# Shaping a nanobody against a TIGR03943 family protein

An aspartate projects from a loop of the target, a TIGR03943 family putative permease subunit from an unclassified Curtobacterium, beside strands rich in hydrophobic residues. The starting nanobody covers both features. Every structure here is a model, and every verdict on binding comes from calculation, not experiment.

Target, possibly one domain of the protein: MGSASLSDATGAGAPVSLLGSESVDTSGYGVKDWAALIRQSTDTTALVGRELTLTGFVVPGSDDTFTLTRFVVSCCAVDAQPVGIGVTTDGTPPPENQWVRVEGALAANPDTSSDARLVIRAATVTRVGQPSDPYEY

Starting nanobody: QVQLAETGGGLVQPGGARTLSCAASESTIKFVKMGWYRQAPGKPRELVAEILNTRITKYGDSLKGRFTISRDNAANTVNLQMNNLAPEDTALYYCNAMRMRLGRVYDYWGQGTQVTVSS

This is the structural model for those sequences.
Amino acid sequence: MGSASLSDATGAGAPVSLLGSESVDTSGYGVKDWAALIRQSTDTTALVGRELTLTGFVVPGSDDTFTLTRFVVSCCAVDAQPVGIGVTTDGTPPPENQWVRVEGALAANPDTSSDARLVIRAATVTRVGQPSDPYEY
Amino acid sequence: QVQLAETGGGLVQPGGARTLSCAASESTIKFVKMGWYRQAPGKPRELVAEILNTRITKYGDSLKGRFTISRDNAANTVNLQMNNLAPEDTALYYCNAMRMRLGRVYDYWGQGTQVTVSS
């Protein structure tokens, strides 16, 4: 519950709003948006349990994991950039490059040696076709 | 560790054609993106062409229609067919490949191969 007032103590402090979006409505979030939210959050325990549904392609990970991946195209970069979120699953991960829809919830990454603090604990992983527009913006 | 080796550069006459090829030293590493960039003297490096593991291609704005990128995932190679070359295409051409592992992006670059279009 630490909320230091910006007008107080440490003098000319930087009034930096480092938190990405407010936790209002994430129903429109893609892989890029969730990855950014996780990366920007200083306390990721607040995100644990958040339910999400995302579509992307599989990049293989360890035994029962994969990275759910999308390419992002922005106005400031000419070339596409990959973004991803780790996914843990009970079953065999889908094949490399398979497009999937993942339904699940954010969970603490059980691999404590990883820099990725959160992963998606998949409830379902459904194979889908590649979207007609495979990019996120 | 992973090394990218470009071949196919050299001197070419205006209107000519060239195929650049780039091979990765590790055939088992899967790249989510491979591509070609170029840098002319005094200019920033720019995208020539990229091809994603989803087989989607993208070209630099002024290059569409003259250049064609393709990749062979089994051989871990990426090729750039350049047609109707002009002096403005003179540059050092770099191979680029990206892999994603555990949410991290790893970016690899070749040494570059010079293409010179005689004036």

Numbering is sequential along each chain, with no antibody scheme. Binder Lys33 forms a salt bridge with that aspartate, target Asp79, and binder Tyr37 hydrogen-bonds to it. CDR1 and CDR2 lie against target Phe71, while CDR3 covers target Pro82. All swaps are in the binder, and each mutant is compared with the current lead, initially this starting design.

## L52P + N53S

This CDR2 pair underperforms badly in silico. In the current lead, Leu52 rests against target Phe71 and Tyr135, and Asn53 hydrogen-bonds to target Asn97. The mutant has no reliable pose. Proline may distort the loop, but the two swaps cannot be separated here.

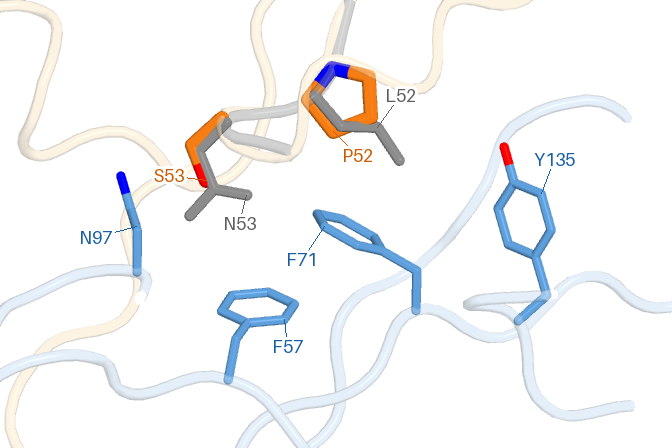
L52P + N53S overlaid on the earlier pose near target Phe57, Phe71, Asn97 and Tyr135, with old side chains gray, new ones orange and target residues blue. The close-ups each come from a single predicted structure, whose polar contacts are dashed; a bond that most other predictions lack is treated as absent in the text.

## T28S + G103P

Predicted affinity is essentially unchanged. Position 28 in CDR1 makes no lasting contact as either residue. In CDR3, Gly103 only grazes target Thr67, whereas proline lies against target Asp115. This and a few added contacts bring no computed benefit, so the current lead stays.

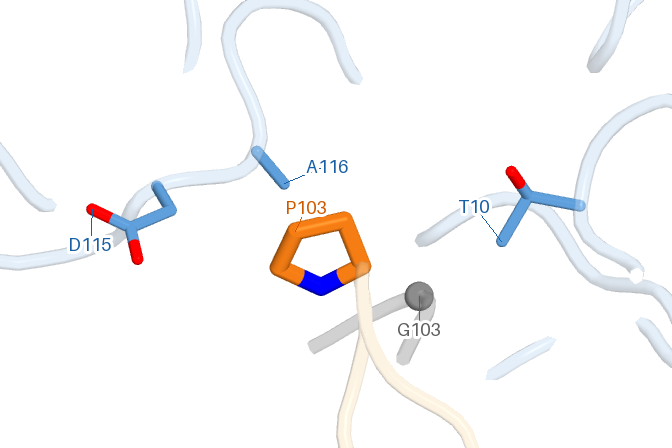
G103P near target Thr10, Asp115 and Ala116, with the old binder overlaid on the new pose.

## N53S + L102N

Predicted affinity rises sharply, and this mutant becomes the current lead. Ser53 hydrogen-bonds to target Asn97 through both side chain and backbone, and the pose shifts, bringing binder Thr54 against Asn97 too. In CDR3, Leu102 only brushes target Thr67, and Asn102 finds no steady partner. The shorter serine may let CDR2 sit closer, though the gain belongs to the pair.

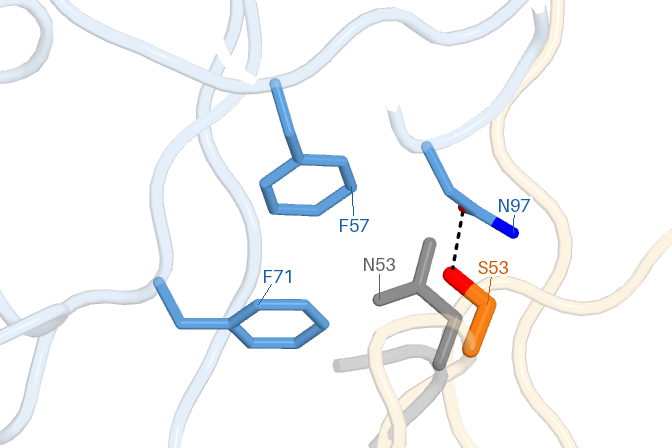
N53S beside target Phe57, Phe71 and Asn97.

## S53Y

Tyrosine is computed to be strongly unfavorable. Serine's two hydrogen bonds to target Asn97 give way to a model with no dependable pose. The ring is probably too bulky for this spot.

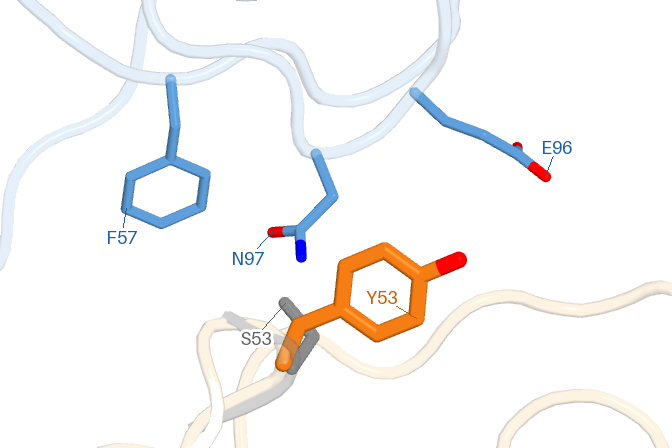
S53Y near target Phe57, Glu96 and Asn97.

## S53T

With threonine, predicted affinity falls. It keeps both hydrogen bonds to target Asn97 and adds packing against that residue and target Phe57, but binder Thr54 loses its Asn97 contact. Even one extra methyl group may disturb how the loop sits.

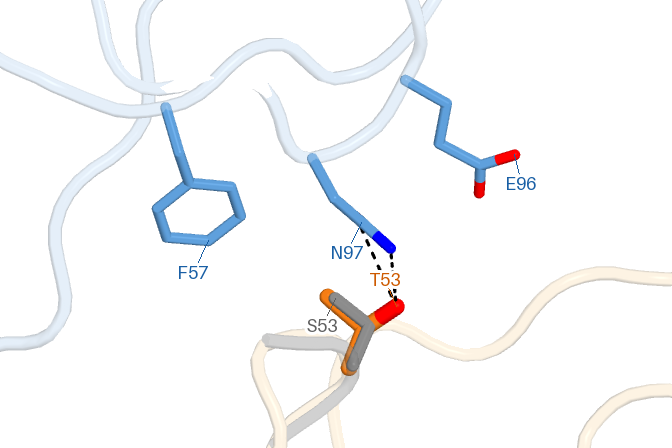
S53T near target Phe57, Glu96 and Asn97.

## K58R

This CDR2 swap outperforms in silico and is carried forward. In the current lead, Lys58 only skims target Val78 and Tyr135. Arginine hydrogen-bonds to the Val78 backbone and packs against target Val73 and Tyr135. Its longer reach and flat, hydrogen-donating tip plausibly outweigh the lost contact between binder Val32 and target Pro82.

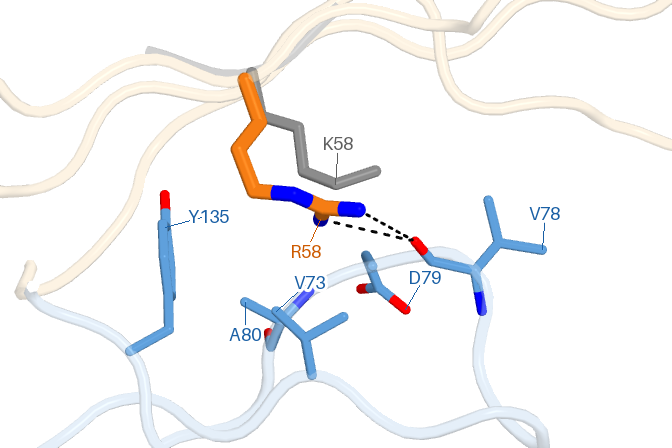
K58R among target Val73, Val78, Asp79, Ala80 and Tyr135.

## R104Q

The computed effect is neutral, and the swap is not kept. In CDR3, Arg104 forms a salt bridge with target Asp115, while glutamine holds no steady contact. Binder Met100 picks up target Thr67. The bridge seems dispensable, perhaps because water competes for both charges.

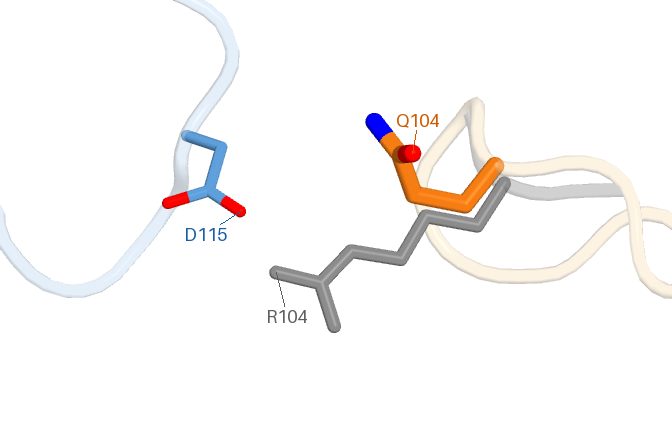
R104Q beside target Asp115.

## K33L + S53L

Together these swaps are expected to hurt greatly. Leu33 in CDR1 still touches target Phe71 but loses lysine's salt bridge to target Asp79 and hydrogen bond to the target Ala80 backbone. Leu53 touches target Asn97 without hydrogen-bonding. The pose shifts, separating binder Lys30 from target Glu96. Both swaps remove polar links, so either could be responsible.

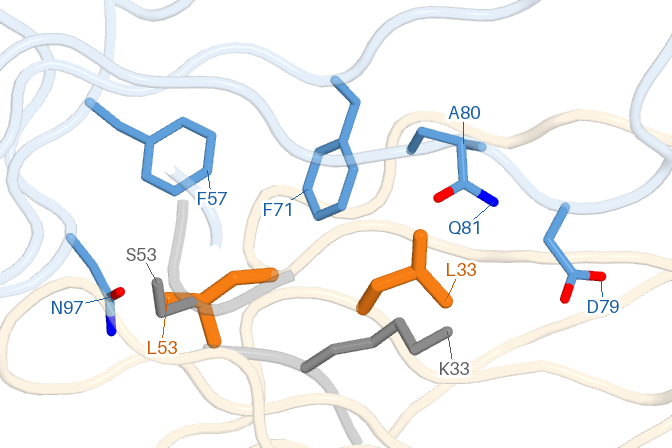
K33L + S53L near target Phe57, Phe71, Asp79, Ala80 and Asn97.

## S53K + I56T

Predicted affinity drops steeply with this CDR2 pair. Lys53 trades the hydrogen bond to target Asn97 for a salt bridge with target Glu96, which binder Lys30 loses as the pose shifts. Thr56 keeps isoleucine's contacts with target Pro134 and Tyr135 and hydrogen-bonds to target Gln130. The new salt bridge apparently just replaces an existing one.

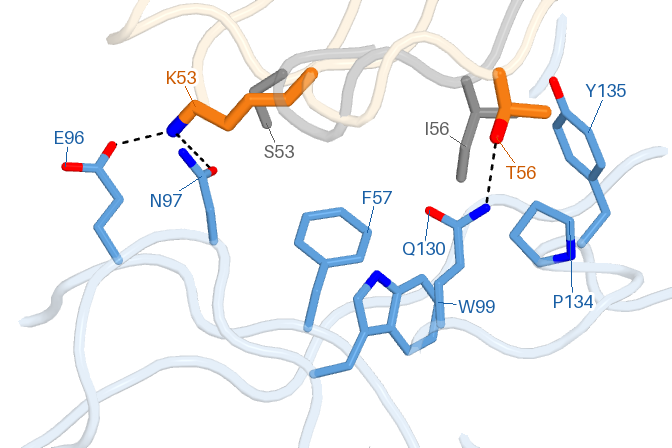
S53K + I56T near target Glu96, Asn97, Gln130, Pro134 and Tyr135.

## S53Q

Glutamine underperforms by a wide margin in silico. It lies against target Asn97 without serine's hydrogen bond. Binder Thr54 leaves target Phe57 and Asn97 for Gln130, and the salt bridge from binder Lys30 to target Glu96 breaks. Polarity alone seems insufficient when the side chain is this long.

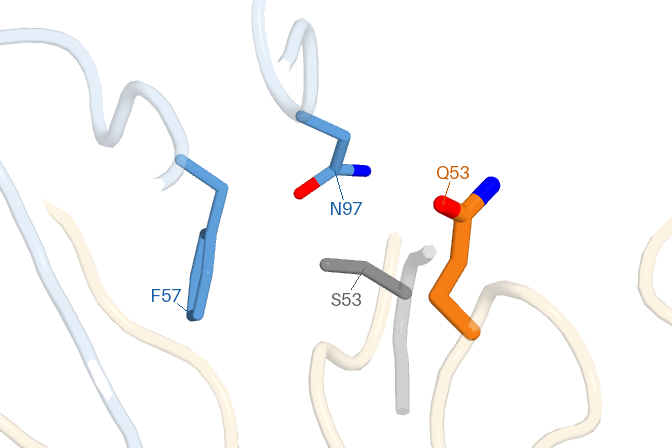
S53Q beside target Phe57 and Asn97.

## T54I + R58F

Predicted affinity holds level, so neither CDR2 swap is kept. Thr54 touches target Phe57 and Asn97, whereas isoleucine nestles among target Phe57, Phe71 and Trp99. Phe58 contacts target Val78, Ala80 and Tyr135 but cannot make arginine's hydrogen bond to the Val78 backbone. A gain and a loss may be cancelling.

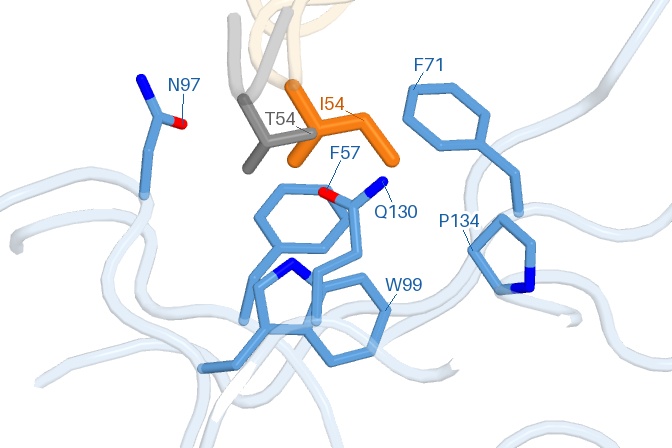
T54I near target Phe57, Phe71, Asn97 and Trp99.

## L52D + S53F

This pair is computed to be highly unfavorable. Leu52's packing on target Phe71 and Ser53's hydrogen bond to target Asn97 give way to an uncertain pose. A charge against an aromatic ring and a bulky residue at 53 are both plausible causes.

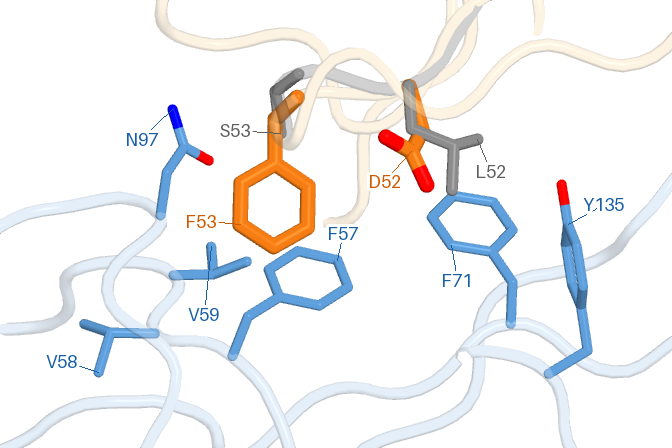
L52D + S53F overlaid on the earlier pose near target Phe57, Val59, Phe71, Asn97 and Tyr135.

## T54I + R104I

Predicted affinity rises, making this mutant the current lead. Ile54 again exchanges threonine's contact with target Asn97 for the aromatic cluster of Phe57, Phe71 and Trp99. Ile104 gives up the salt bridge and hardly reaches target Asp115. The pose shifts, and binder Val32, Leu52 and Met100 gain target Pro82, Ala80 and Thr67, respectively, while a few other contacts lapse. Better hydrophobic packing is a likely explanation, but neither swap is tested alone.

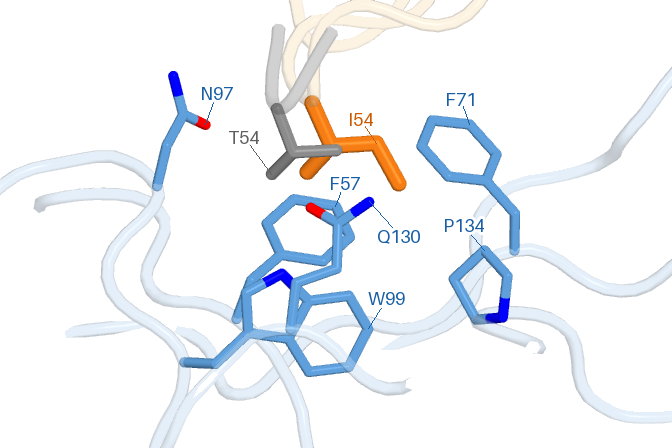
T54I in the R104I double mutant, near target Phe57, Phe71, Asn97 and Trp99.

## V32I + G103K

The mutant falls far behind in silico. In CDR1, Val32 fits against target Val59, Phe71 and Pro82; isoleucine meets Phe57, Phe71 and Asn97 instead. Gly103's backbone hydrogen bond to target Thr67 is replaced by one from Lys103 to target Leu6. The shifted pose pulls binder Ile54 off target Phe71 and Trp99, which may explain the loss.

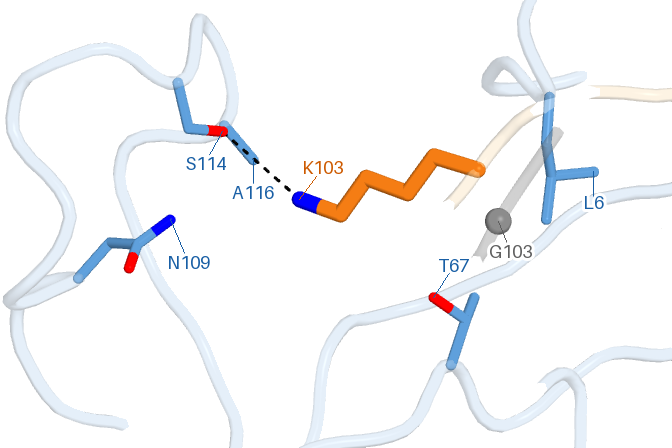
G103K near target Leu6, Thr67, Ser114 and Ala116, with the old binder overlaid on the new pose.

## V32Y + I56E

These swaps are expected to hurt severely. Val32 normally packs among target Val59, Phe71 and Pro82, and Ile56 against target Pro134, but the mutant has no trustworthy pose. Tyrosine may crowd the first site, and glutamate may suit the second poorly.

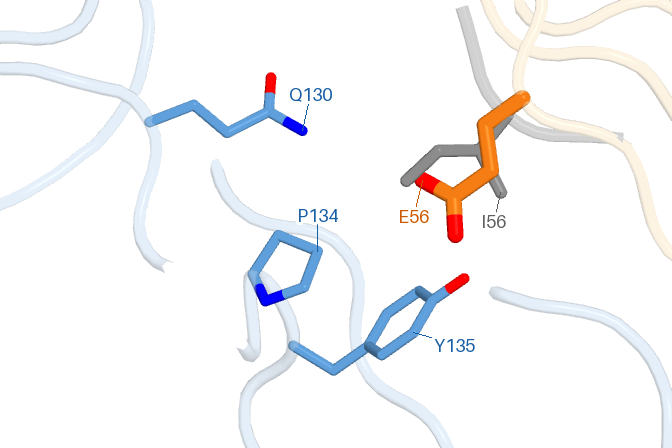
I56E overlaid on the earlier pose near target Gln130, Pro134 and Tyr135.

## V32M + V105I

Predicted affinity falls a long way. Met32 keeps target Phe71 and Pro82 but trades Val59 for Phe57, while Ile105 in CDR3 touches Pro82 just as valine does. The pose shifts, detaching binder Lys30 from target Glu96 and binder Lys33 from target Phe71. The added bulk may displace CDR1.

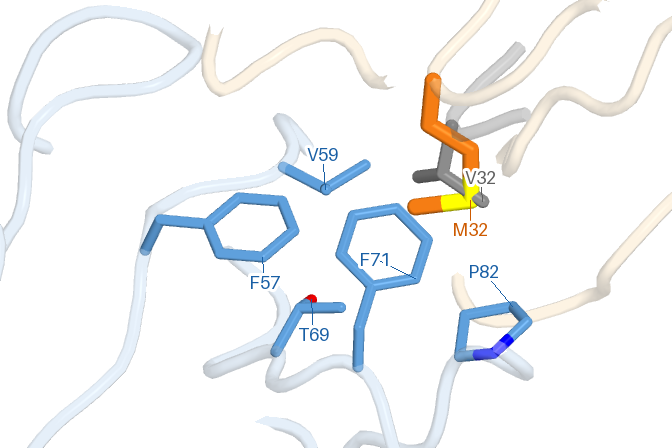
V32M among target Phe57, Val59, Thr69, Phe71 and Pro82.

## S53G

Glycine is computed to be unfavorable and is not kept. It loses serine's two hydrogen bonds and only grazes target Phe71 and Asn97, while binder Ile54 loses all three aromatic partners. Smallness alone appears insufficient, and serine's hydroxyl may hold the loop in place.

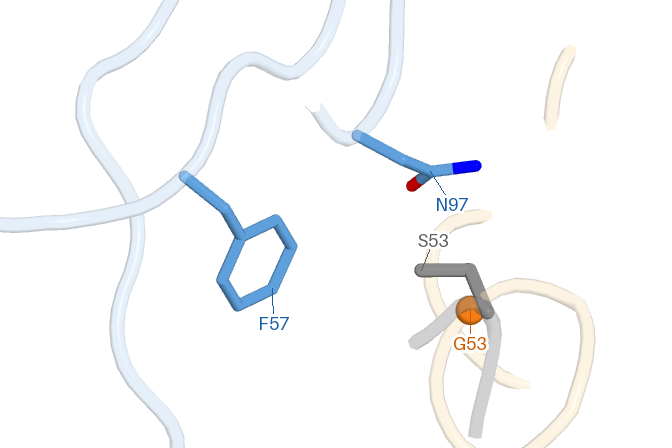
S53G beside target Phe57 and Asn97.

## What this target wants from a binder

The best design carries N53S + T54I + K58R + L102N + R104I. It far outperforms the start in silico, and its interface is modelled with confidence.

Final nanobody: QVQLAETGGGLVQPGGARTLSCAASESTIKFVKMGWYRQAPGKPRELVAEILSIRITRYGDSLKGRFTISRDNAANTVNLQMNNLAPEDTALYYCNAMRMRNGIVYDYWGQGTQVTVSS

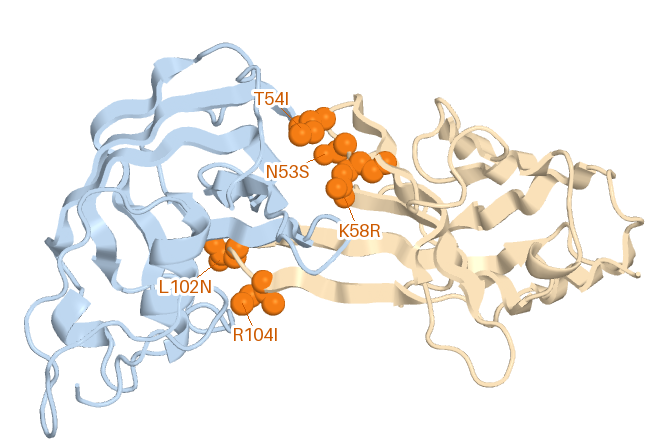
The final complex, with the target pale blue, the binder pale orange and side chains that differ from the start as orange spheres.

The predictions favor a hydrophobic center ringed by hydrogen bonds. In CDR2, they prefer serine at 53 to bond with target Asn97, and arginine at 58 to reach the target Val78 backbone and Tyr135. Between these, the best design sets Ile54 against target Phe57, Phe71 and Trp99. Nonpolar binder residues Val32, Leu52, Met98, Met100 and Val105 cover the surface around target Phe71 and Pro82, and Ile56 rests on target Pro134.

Around the edge, binder Tyr37 hydrogen-bonds to target Asp79, binder Lys33 and Glu50 to the target Ala80 backbone, and the backbone of binder residues 102 and 103 to target Thr67. Binder Lys30 pairs with target Glu96, whereas a positive charge at 104 appears optional.

The predictions argue against anything larger than serine at 53, and against glycine there. Enlarging Val32, replacing Lys33 with leucine, and putting proline or aspartate at 52 or glutamate at 56 also look risky, though each is seen only alongside another swap.